# Substitutions in a nanobody against the Rho-GAP domain of human T-cell activation Rho GTPase-activating protein

Target sequence: QPLSIICGDSDTLPRPIQDILTILCLKGPSTEGIFRRAANEKARKELKEELNSGDAVDLERLPVHLLAVVFKDFLRSIPRKLLSSDLFEEWMGALEMQDEEDRIEALKQVADKLPRPNLLLLKHLVYVLHLISKNSEVNRMDSSNLAICIGPNMLTLENDQSLSFEAQKDLNNKVKTLVEFLIDNCFEIF

Starting nanobody (VHH): QWQLVESGGGLVQAGGSLRLSCTASGFDFSDYVMGWYRQTAGNEREWVAAILSGGRTLYADSVKGRFTISRDNAKNTVYLQMNSLKPEDTAVYYCAAFRPAGVDTGGPLGYWGQGTPVTVSS

The predicted pose of the binder on its target:
Amino acid sequence: QPLSIICGDSDTLPRPIQDILTILCLKGPSTEGIFRRAANEKARKELKEELNSGDAVDLERLPVHLLAVVFKDFLRSIPRKLLSSDLFEEWMGALEMQDEEDRIEALKQVADKLPRPNLLLLKHLVYVLHLISKNSEVNRMDSSNLAICIGPNMLTLENDQSLSFEAQKDLNNKVKTLVEFLIDNCFEIF
Amino acid sequence: QWQLVESGGGLVQAGGSLRLSCTASGFDFSDYVMGWYRQTAGNEREWVAAILSGGRTLYADSVKGRFTISRDNAKNTVYLQMNSLKPEDTAVYYCAAFRPAGVDTGGPLGYWGQGTPVTVSS
Repeated sequence: QPLSIICGDSDTLPRPIQDILTILCLKGPSTEGIFRRAANEKARKELKEELNSGDAVDLERLPVHLLAVVFKDFLRSIPRKLLSSDLFEEWMGALEMQDEEDRIEALKQVADKLPRPNLLLLKHLVYVLHLISKNSEVNRMDSSNLAICIGPNMLTLENDQSLSFEAQKDLNNKVKTLVEFLIDNCFEIF
Repeated sequence: QWQLVESGGGLVQAGGSLRLSCTASGFDFSDYVMGWYRQTAGNEREWVAAILSGGRTLYADSVKGRFTISRDNAKNTVYLQMNSLKPEDTAVYYCAAFRPAGVDTGGPLGYWGQGTPVTVSS
């Protein structure tokens, strides 16, 4: 379902998403392998069912890796993805600008074309990823590593399953480069 | 030209109590998630407690039931009441502020205090 339906008119993220982002913000920087490590599959399914039913869940007592994996599942579920496949060529065009200040300005303009709920979530997510990346000596997840692990959940092409192996690899590299830049420069872009 | 200033650290015997304070200036305190972190010599900085802008509190398992975080938005101050202290609680305690939305021109880790040392003797 579109994020606008999920977020409603309040201009705020759904409460479980806010809580997960808050906990990732607080605990992620000190968590080795955050967004890379897997979680118990039974616990993953159970948490998703509890969140979808609207039950109150004591998220702060759950393993942080479980929260990260479930958050990636949420990103994967967003129609056209968080960064919007409709904007793919615009994202890539902006990223190709040689002057960094021009690149930042072009990326700001593409971000402003996102639906408002997508932009709100993107701002929060890249801020959290930035904080994690700045503590990579502890958590072993710099912006490059984070972009590799989470990028596929943030932007794809429709019908990417029909791409050749080489085209899919190129797509993954482009998305990784974009997400890495967004993480590193989130304060200037957003 | 933001500032986070911690106070209230010191030497205390095991089983004792301390109350840490952190006063903020230069930004709109009421919108922020405020947190306490601690760092022992030779180790990583670890999260201890947080209080959301709406007042909801979160705690690390190691301190739940012993520590209480609170905030006074009128005074731009966040507190950490630490009871039943253990030698393992010995650390430098840092106040932190996080804004979940919007752009932070000072960088995210620029919203840390200087730290206040706490020593819990056996």

The site was a mostly helical surface of the target. At the start, binder Trp47, Ala50 and Phe98 gathered around target Leu26, whose backbone accepted a hydrogen bond from binder Tyr37. Binder Arg56 formed salt bridges with target Asp19 and Glu60, and binder Ala101 lay against target His124. Residues are numbered sequentially along each chain, not by an antibody scheme.

All structures and outcomes here were computed, and none came from measurement.

## Candidate 1: Leu52Phe, Phe98His and Val103Ala

In CDR2, Leu52 grazed target Thr22. In CDR3, Phe98 rested against target Cys25, Leu26 and Leu131, while Val103 had no lasting contact. In the triple variant, predicted recognition of the target was slightly better, and it became the best design so far.

The pose shifted: Phe52 settled on target Thr22, His98 contacted target Cys25 and hydrogen-bonded to Tyr127, and Ala103 brushed target Leu120 and His124. Binder Asp104 gained a salt bridge with target Lys123, while binder Tyr37 lost its hydrogen bond. No single substitution could be credited.

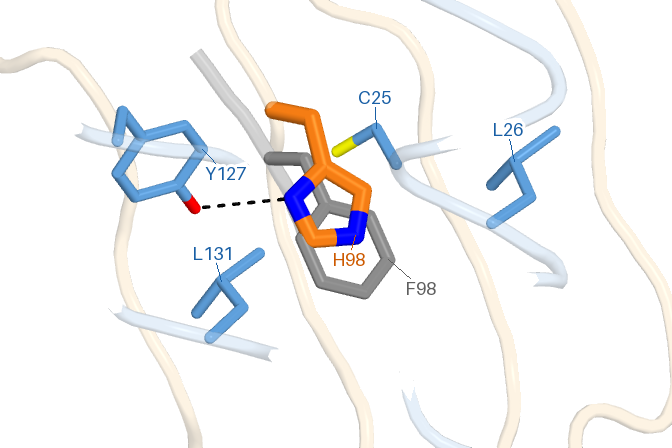
Phe98His, with the old side chain in gray, the new one in orange, and target Cys25, Leu26, Tyr127 and Leu131 in blue. Here and below, any dashes link polar atoms that lie close in one sampled model; the text goes by what most predictions agree on, which may be fewer bonds.

## Candidate 2: His98Ile

Binder His98 touched target Cys25 and hydrogen-bonded to Tyr127. For the His98Ile variant, the predicted binding affinity declined, so histidine stayed.

Ile98 lay against target Cys25 and Leu26 in a shifted pose, and binder Asp104 lost its salt bridge. An isoleucine side chain cannot form hydrogen bonds, and its nonpolar contact probably did not make up for the lost bond to the tyrosine.

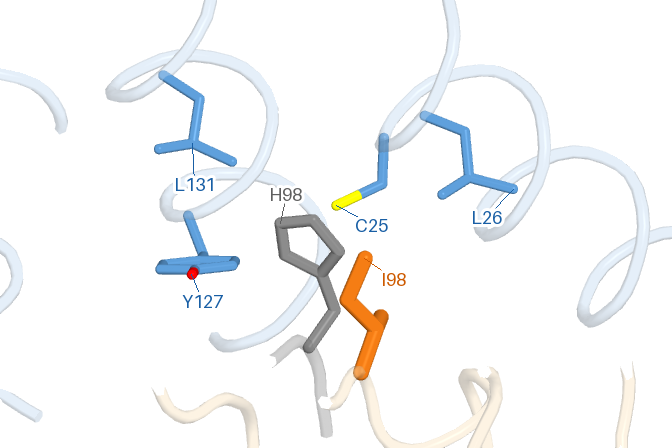
His98Ile beside target Cys25, Leu26, Tyr127 and Leu131.

## Candidate 3: Ala50Asp and Pro100Thr

Ala50 in CDR2 sat against target Leu26, and Pro100 in CDR3 skimmed target His124. Introduced into this binder, the pair was a neutral change for predicted binding and was not kept.

The nanobody took a different pose, with Asp50 paired to target Arg36 and Thr100 against target Pro152. A charge beside the target's nonpolar Leu26 may have encouraged the move. The result therefore said little about either substitution in the previous pose.

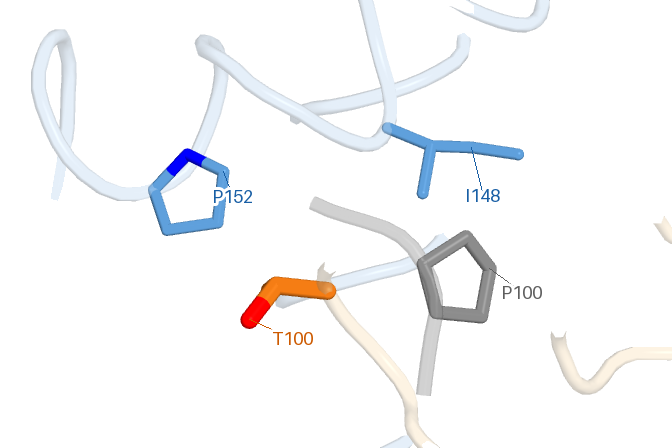
Pro100Thr near target Ile148 and Pro152, with the old binder laid onto the new pose.

## Candidate 4: Phe52Ser

The ring of binder Phe52 rested on target Thr22. In the Phe52Ser variant, modelled recognition of the target was poorer, and phenylalanine was retained.

Ser52 made no persistent contact, and binder Trp112 lost its contact with target Leu131. Serine was probably too short to reach the surface that the ring had covered.

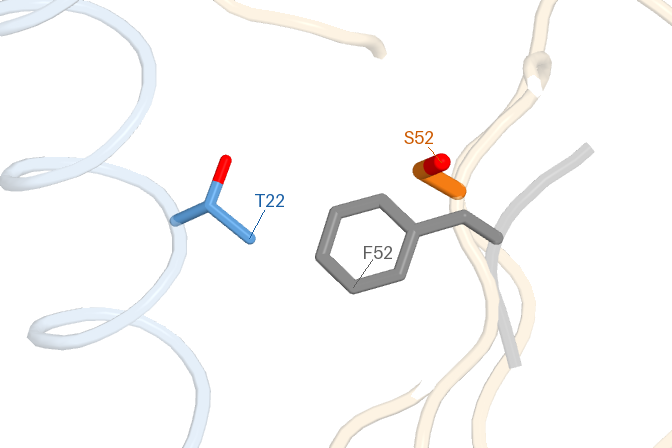
Phe52Ser next to target Thr22.

## Candidate 5: Arg56Ser

In the best design so far, CDR2 Arg56 formed a salt bridge with target Glu60. For the Arg56Ser variant, the computed affinity fell, and arginine stayed.

Ser56 only just reached target Glu60, and the bridge from binder Asp104 to target Lys123 also disappeared. The likely cost was exchanging a long, positive partner for the glutamate for a side chain too short to engage it.

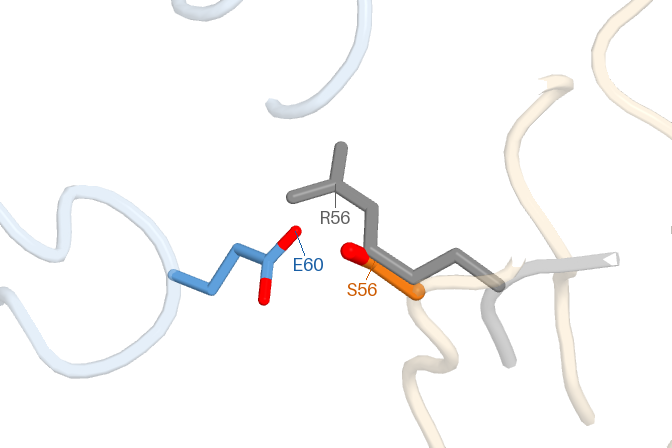
Arg56Ser opposite target Glu60.

## Candidate 6: Arg99Ala and Ala101Pro

In CDR3, Arg99 lightly touched target Lys123 and His124, while Ala101 sat against target Gln18 and Leu21. Introduced together, the substitutions were a large improvement for predicted binding, and both were carried forward.

Ala99 grazed target His124, and Pro101 contacted that histidine as well as Gln18 and Leu21. Removing arginine may have relieved repulsion near target Lys123, and proline may have stiffened the loop while filling more space. This candidate did not separate the two effects.

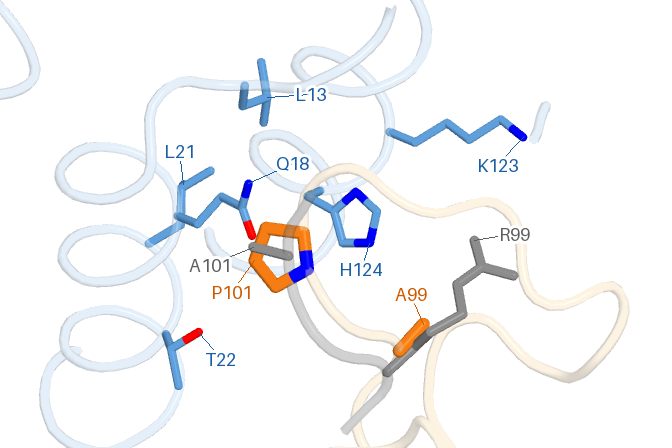
Ala101Pro and Arg99Ala among target Gln18, Leu21, Lys123 and His124.

## Candidate 7: Pro100Arg

Binder Pro100 now hydrogen-bonded through its backbone to target His124. In the Pro100Arg variant, predicted recognition was intact but no better, so the substitution was not adopted.

Arg100 kept that bond, which needed no particular side chain and may explain the tolerance. Binder Asp104 and Leu109 gained packing against target Arg116 and Lys123, respectively, while binder Arg56 lost its bridge to target Glu60.

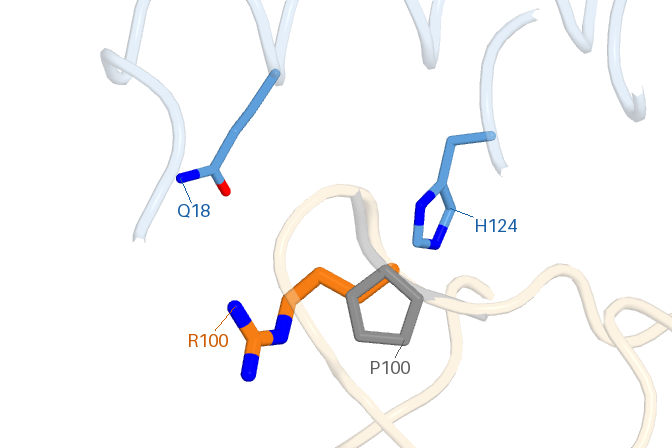
Pro100Arg beside target Gln18 and His124.

## Candidate 8: Pro101Val and Asp104Gly

Binder Pro101 nestled against target Gln18, Leu21 and His124, and CDR3 Asp104 formed salt bridges with target Arg116 and Lys123. For the double variant, the predicted affinity declined sharply, and neither substitution was kept.

Val101 touched the same residues as proline, but Gly104 had no stable contact, and binder Pro100 lost its backbone hydrogen bond. Lost charge pairing and a more flexible loop were both plausible causes.

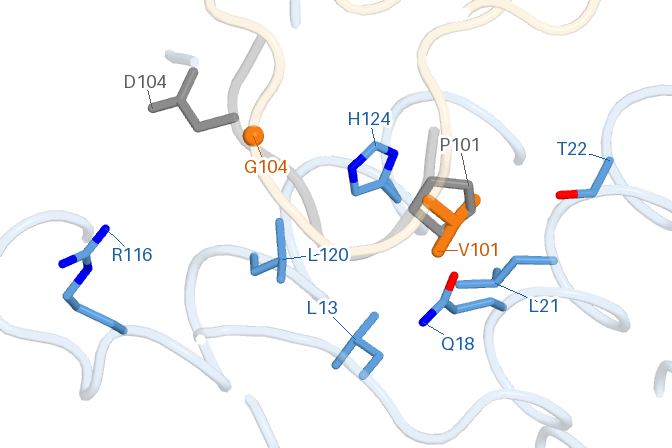
Pro101Val and Asp104Gly with target Gln18, Leu21, Arg116, Leu120 and His124.

## Candidate 9: Pro101Thr

This substitution replaced only the binder proline facing target Gln18, Leu21 and His124. Introduced into this binder, Pro101Thr was a setback for predicted binding, and proline remained.

Thr101 kept those neighbours, but binder Pro100 lost its bond to target His124, binder Asp104 its bridge to target Arg116, and binder Val33 its contact with target Thr22. The branched side chain may have disturbed how the surrounding loop sat.

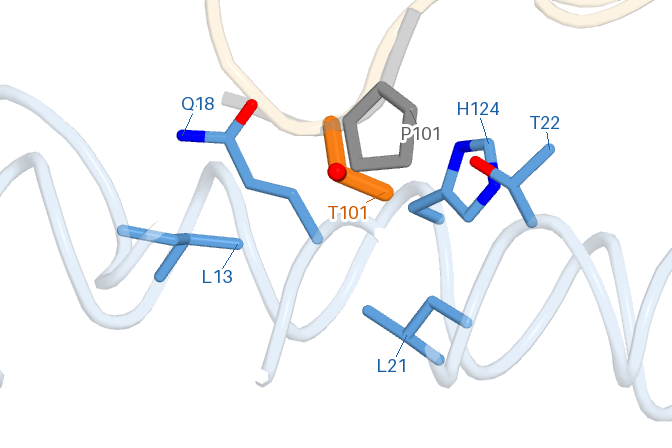
Pro101Thr among target Leu13, Gln18, Leu21, Thr22 and His124.

## Candidate 10: Arg56Asn, Pro101Ala and Gly110Thr

Binder Arg56 paired with target Asp19 and Glu60, and binder Pro101 contacted target Gln18, Leu21 and His124. CDR3 Gly110 skimmed target Tyr127 and Phe187. In the triple variant, computed recognition was about unchanged, and the best design so far stood.

Asn56 hydrogen-bonded to target Glu60, and Ala101 kept proline's neighbours. Thr110 bonded to target Tyr127 as binder His98 lost its hold there and on target Cys25, while binder Phe52 spread onto target Asp19, Ile23 and Leu26. Gains and losses appeared to cancel.

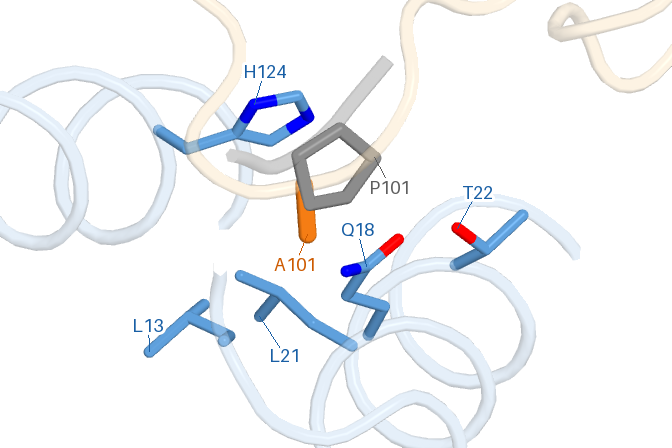
Pro101Ala among target Leu13, Gln18, Leu21, Thr22 and His124.

## Candidate 11: His98Asp and Gly102Asp

Binder His98 lay against target Cys25 and Tyr127, hydrogen-bonding to the latter. CDR3 Gly102 brushed target Asp11, Leu13, Leu120 and His124. For the double variant, the modelled affinity dropped steeply, and the pair was set aside.

The binder could not be placed reliably, so contacts offered no explanation. Burying a charge at position 98, or adding one near target Asp11, could each have been costly.

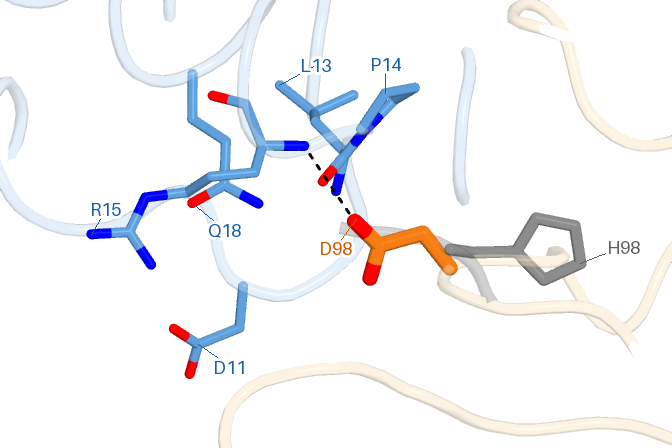
His98Asp with target Asp11, Leu13, Pro14, Arg15 and Gln18, the old binder laid onto the new pose.

## Candidate 12: His98Trp and Leu109Trp

Binder His98 engaged target Cys25 and Tyr127, and CDR3 Leu109 rested on target His124 and Tyr127. Introduced into this binder, the two tryptophans were a major setback for predicted binding and were not kept.

In a shifted pose, Trp98 met target Leu21, Thr22, Cys25 and His124, and Trp109 moved to target Leu26. Binder Val33, Trp47 and Ala50 each lost a contact. The bulky rings probably could not fit without displacing the rest of the interface.

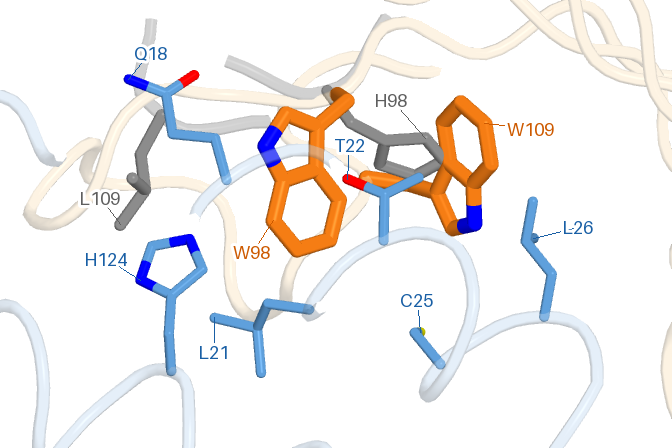
His98Trp and Leu109Trp with target Leu21, Thr22, Cys25, Leu26 and His124, the old binder laid onto the new pose.

## Candidate 13: Pro100Thr

Binder Pro100 held a backbone hydrogen bond to target His124. In the Pro100Thr variant, predicted recognition of the target was better, and it became the best design so far.

Thr100 only brushed target Gln18 and His124, without the backbone bond. Binder Leu109 gained contact with target Lys123, but it had also done so in neutral and poorer candidates. The contacts did not explain the gain.

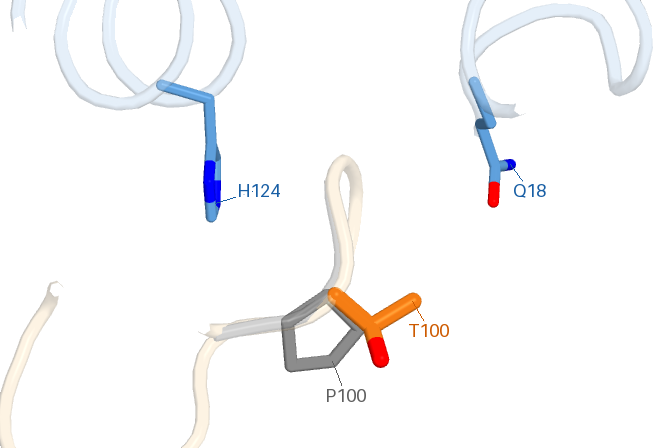
Pro100Thr beside target Gln18 and His124.

## Candidate 14: Arg56Asn, His98Phe and Pro101Leu

Binder Arg56 bridged to target Asp19 and Glu60, binder His98 engaged target Cys25 and Tyr127, and binder Pro101 met target Gln18, Leu21 and His124. For the triple variant, the predicted affinity declined greatly, and none of the substitutions was carried forward.

No dependable pose emerged. Altering three contact points at once may have left too little to orient the binder, but the loss could not be assigned to any one.

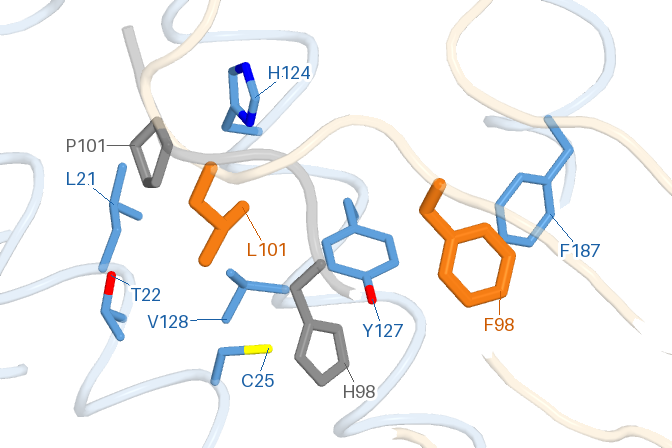
Pro101Leu and His98Phe with target Leu21, Thr22, Cys25, His124 and Tyr127.

## Candidate 15: Phe52Leu, Thr100Pro and Pro101Ala

These substitutions restored three starting residues. Phe52 had rested on target Thr22, Thr100 had grazed target Gln18 and His124, and Pro101 had contacted those two and target Leu21. Introduced together, they were a neutral change for predicted binding and were not adopted.

Leu52 scarcely reached target Thr22, and Ala101 lost target His124. However, Pro100 regained its backbone bond, and binder Gly102 formed a backbone-to-backbone hydrogen bond with target Leu13. These bonds may have compensated, or the retained His98, Ala99 and Ala103 may have supplied much of the earlier gain.

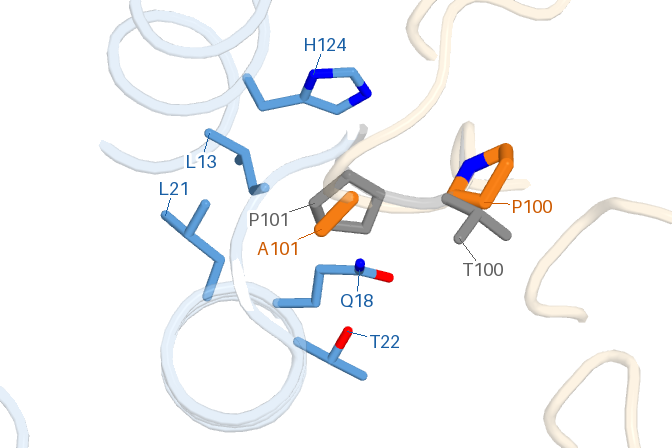
Pro101Ala and Thr100Pro among target Leu13, Gln18, Leu21, Thr22 and His124.

## Candidate 16: Pro101Leu

Binder Pro101 sat against target Gln18, Leu21 and His124. In the Pro101Leu variant, computed recognition was poorer, and proline was retained.

Leu101 kept those contacts and also reached target Leu13, while binder Asp104 switched its salt bridge from target Arg116 to Lys123. As with threonine, a larger, branched side chain may have unsettled the loop, here outweighing the added contact.

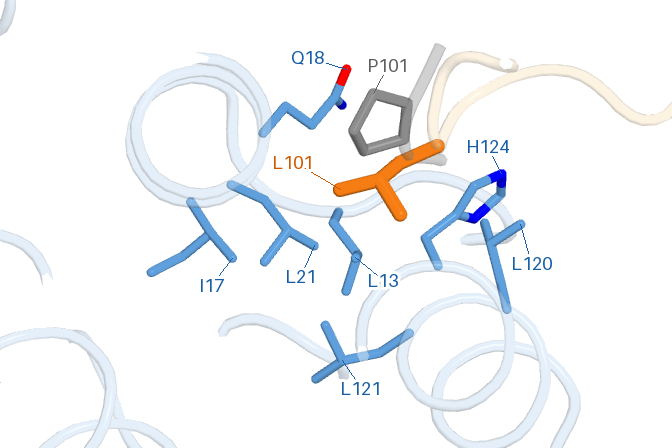
Pro101Leu among target Leu13, Ile17, Gln18, Leu21, Leu120 and His124.

## The resulting design

Overall best sequence: QWQLVESGGGLVQAGGSLRLSCTASGFDFSDYVMGWYRQTAGNEREWVAAIFSGGRTLYADSVKGRFTISRDNAKNTVYLQMNSLKPEDTAVYYCAAHATPGADTGGPLGYWGQGTPVTVSS

Candidate 13 was the overall best, carrying Leu52Phe, Phe98His, Arg99Ala, Pro100Thr, Ala101Pro and Val103Ala. Its predicted binding was far better than that of the starting nanobody, and its interface was modelled with confidence.

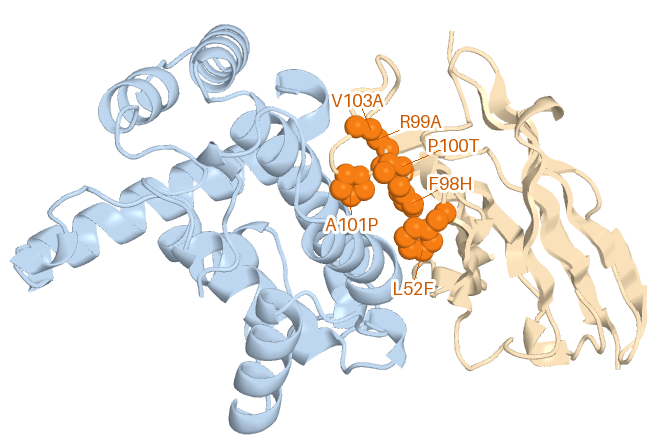
The whole final complex, with the target in pale blue, the binder in pale orange, and side chains that differ from the start as orange spheres.

## What the predictions favored for this target

The predictions favored a CDR3 fitted closely against the target's helices. Histidine suited binder position 98, contacting target Cys25 and hydrogen-bonding to Tyr127. Position 101, facing target Gln18, Leu21 and His124, favored a compact residue: proline, with alanine tolerated in combinations. Alanine at 99 accompanied the largest gain, though it was never tested alone, and threonine at 100 helped for reasons that remained unclear.

Around this centre, the favored design paired binder Asp104 with target Arg116 and binder Arg56 with target Asp19 and Glu60, although a hydrogen-bonding asparagine at 56 was tolerated in one combination. Nonpolar contact came from binder Val33 and Phe52 on target Thr22, binder Trp47 and Ala50 on target Leu26, and binder Leu109 on target Lys123 and Tyr127.

The predictions disfavored serine at binder position 52 or 56, isoleucine at 98, and threonine or leucine at 101. The largest losses came from combinations that removed Asp104 along with Pro101, or that replaced His98 while adding charge or bulk elsewhere in CDR3.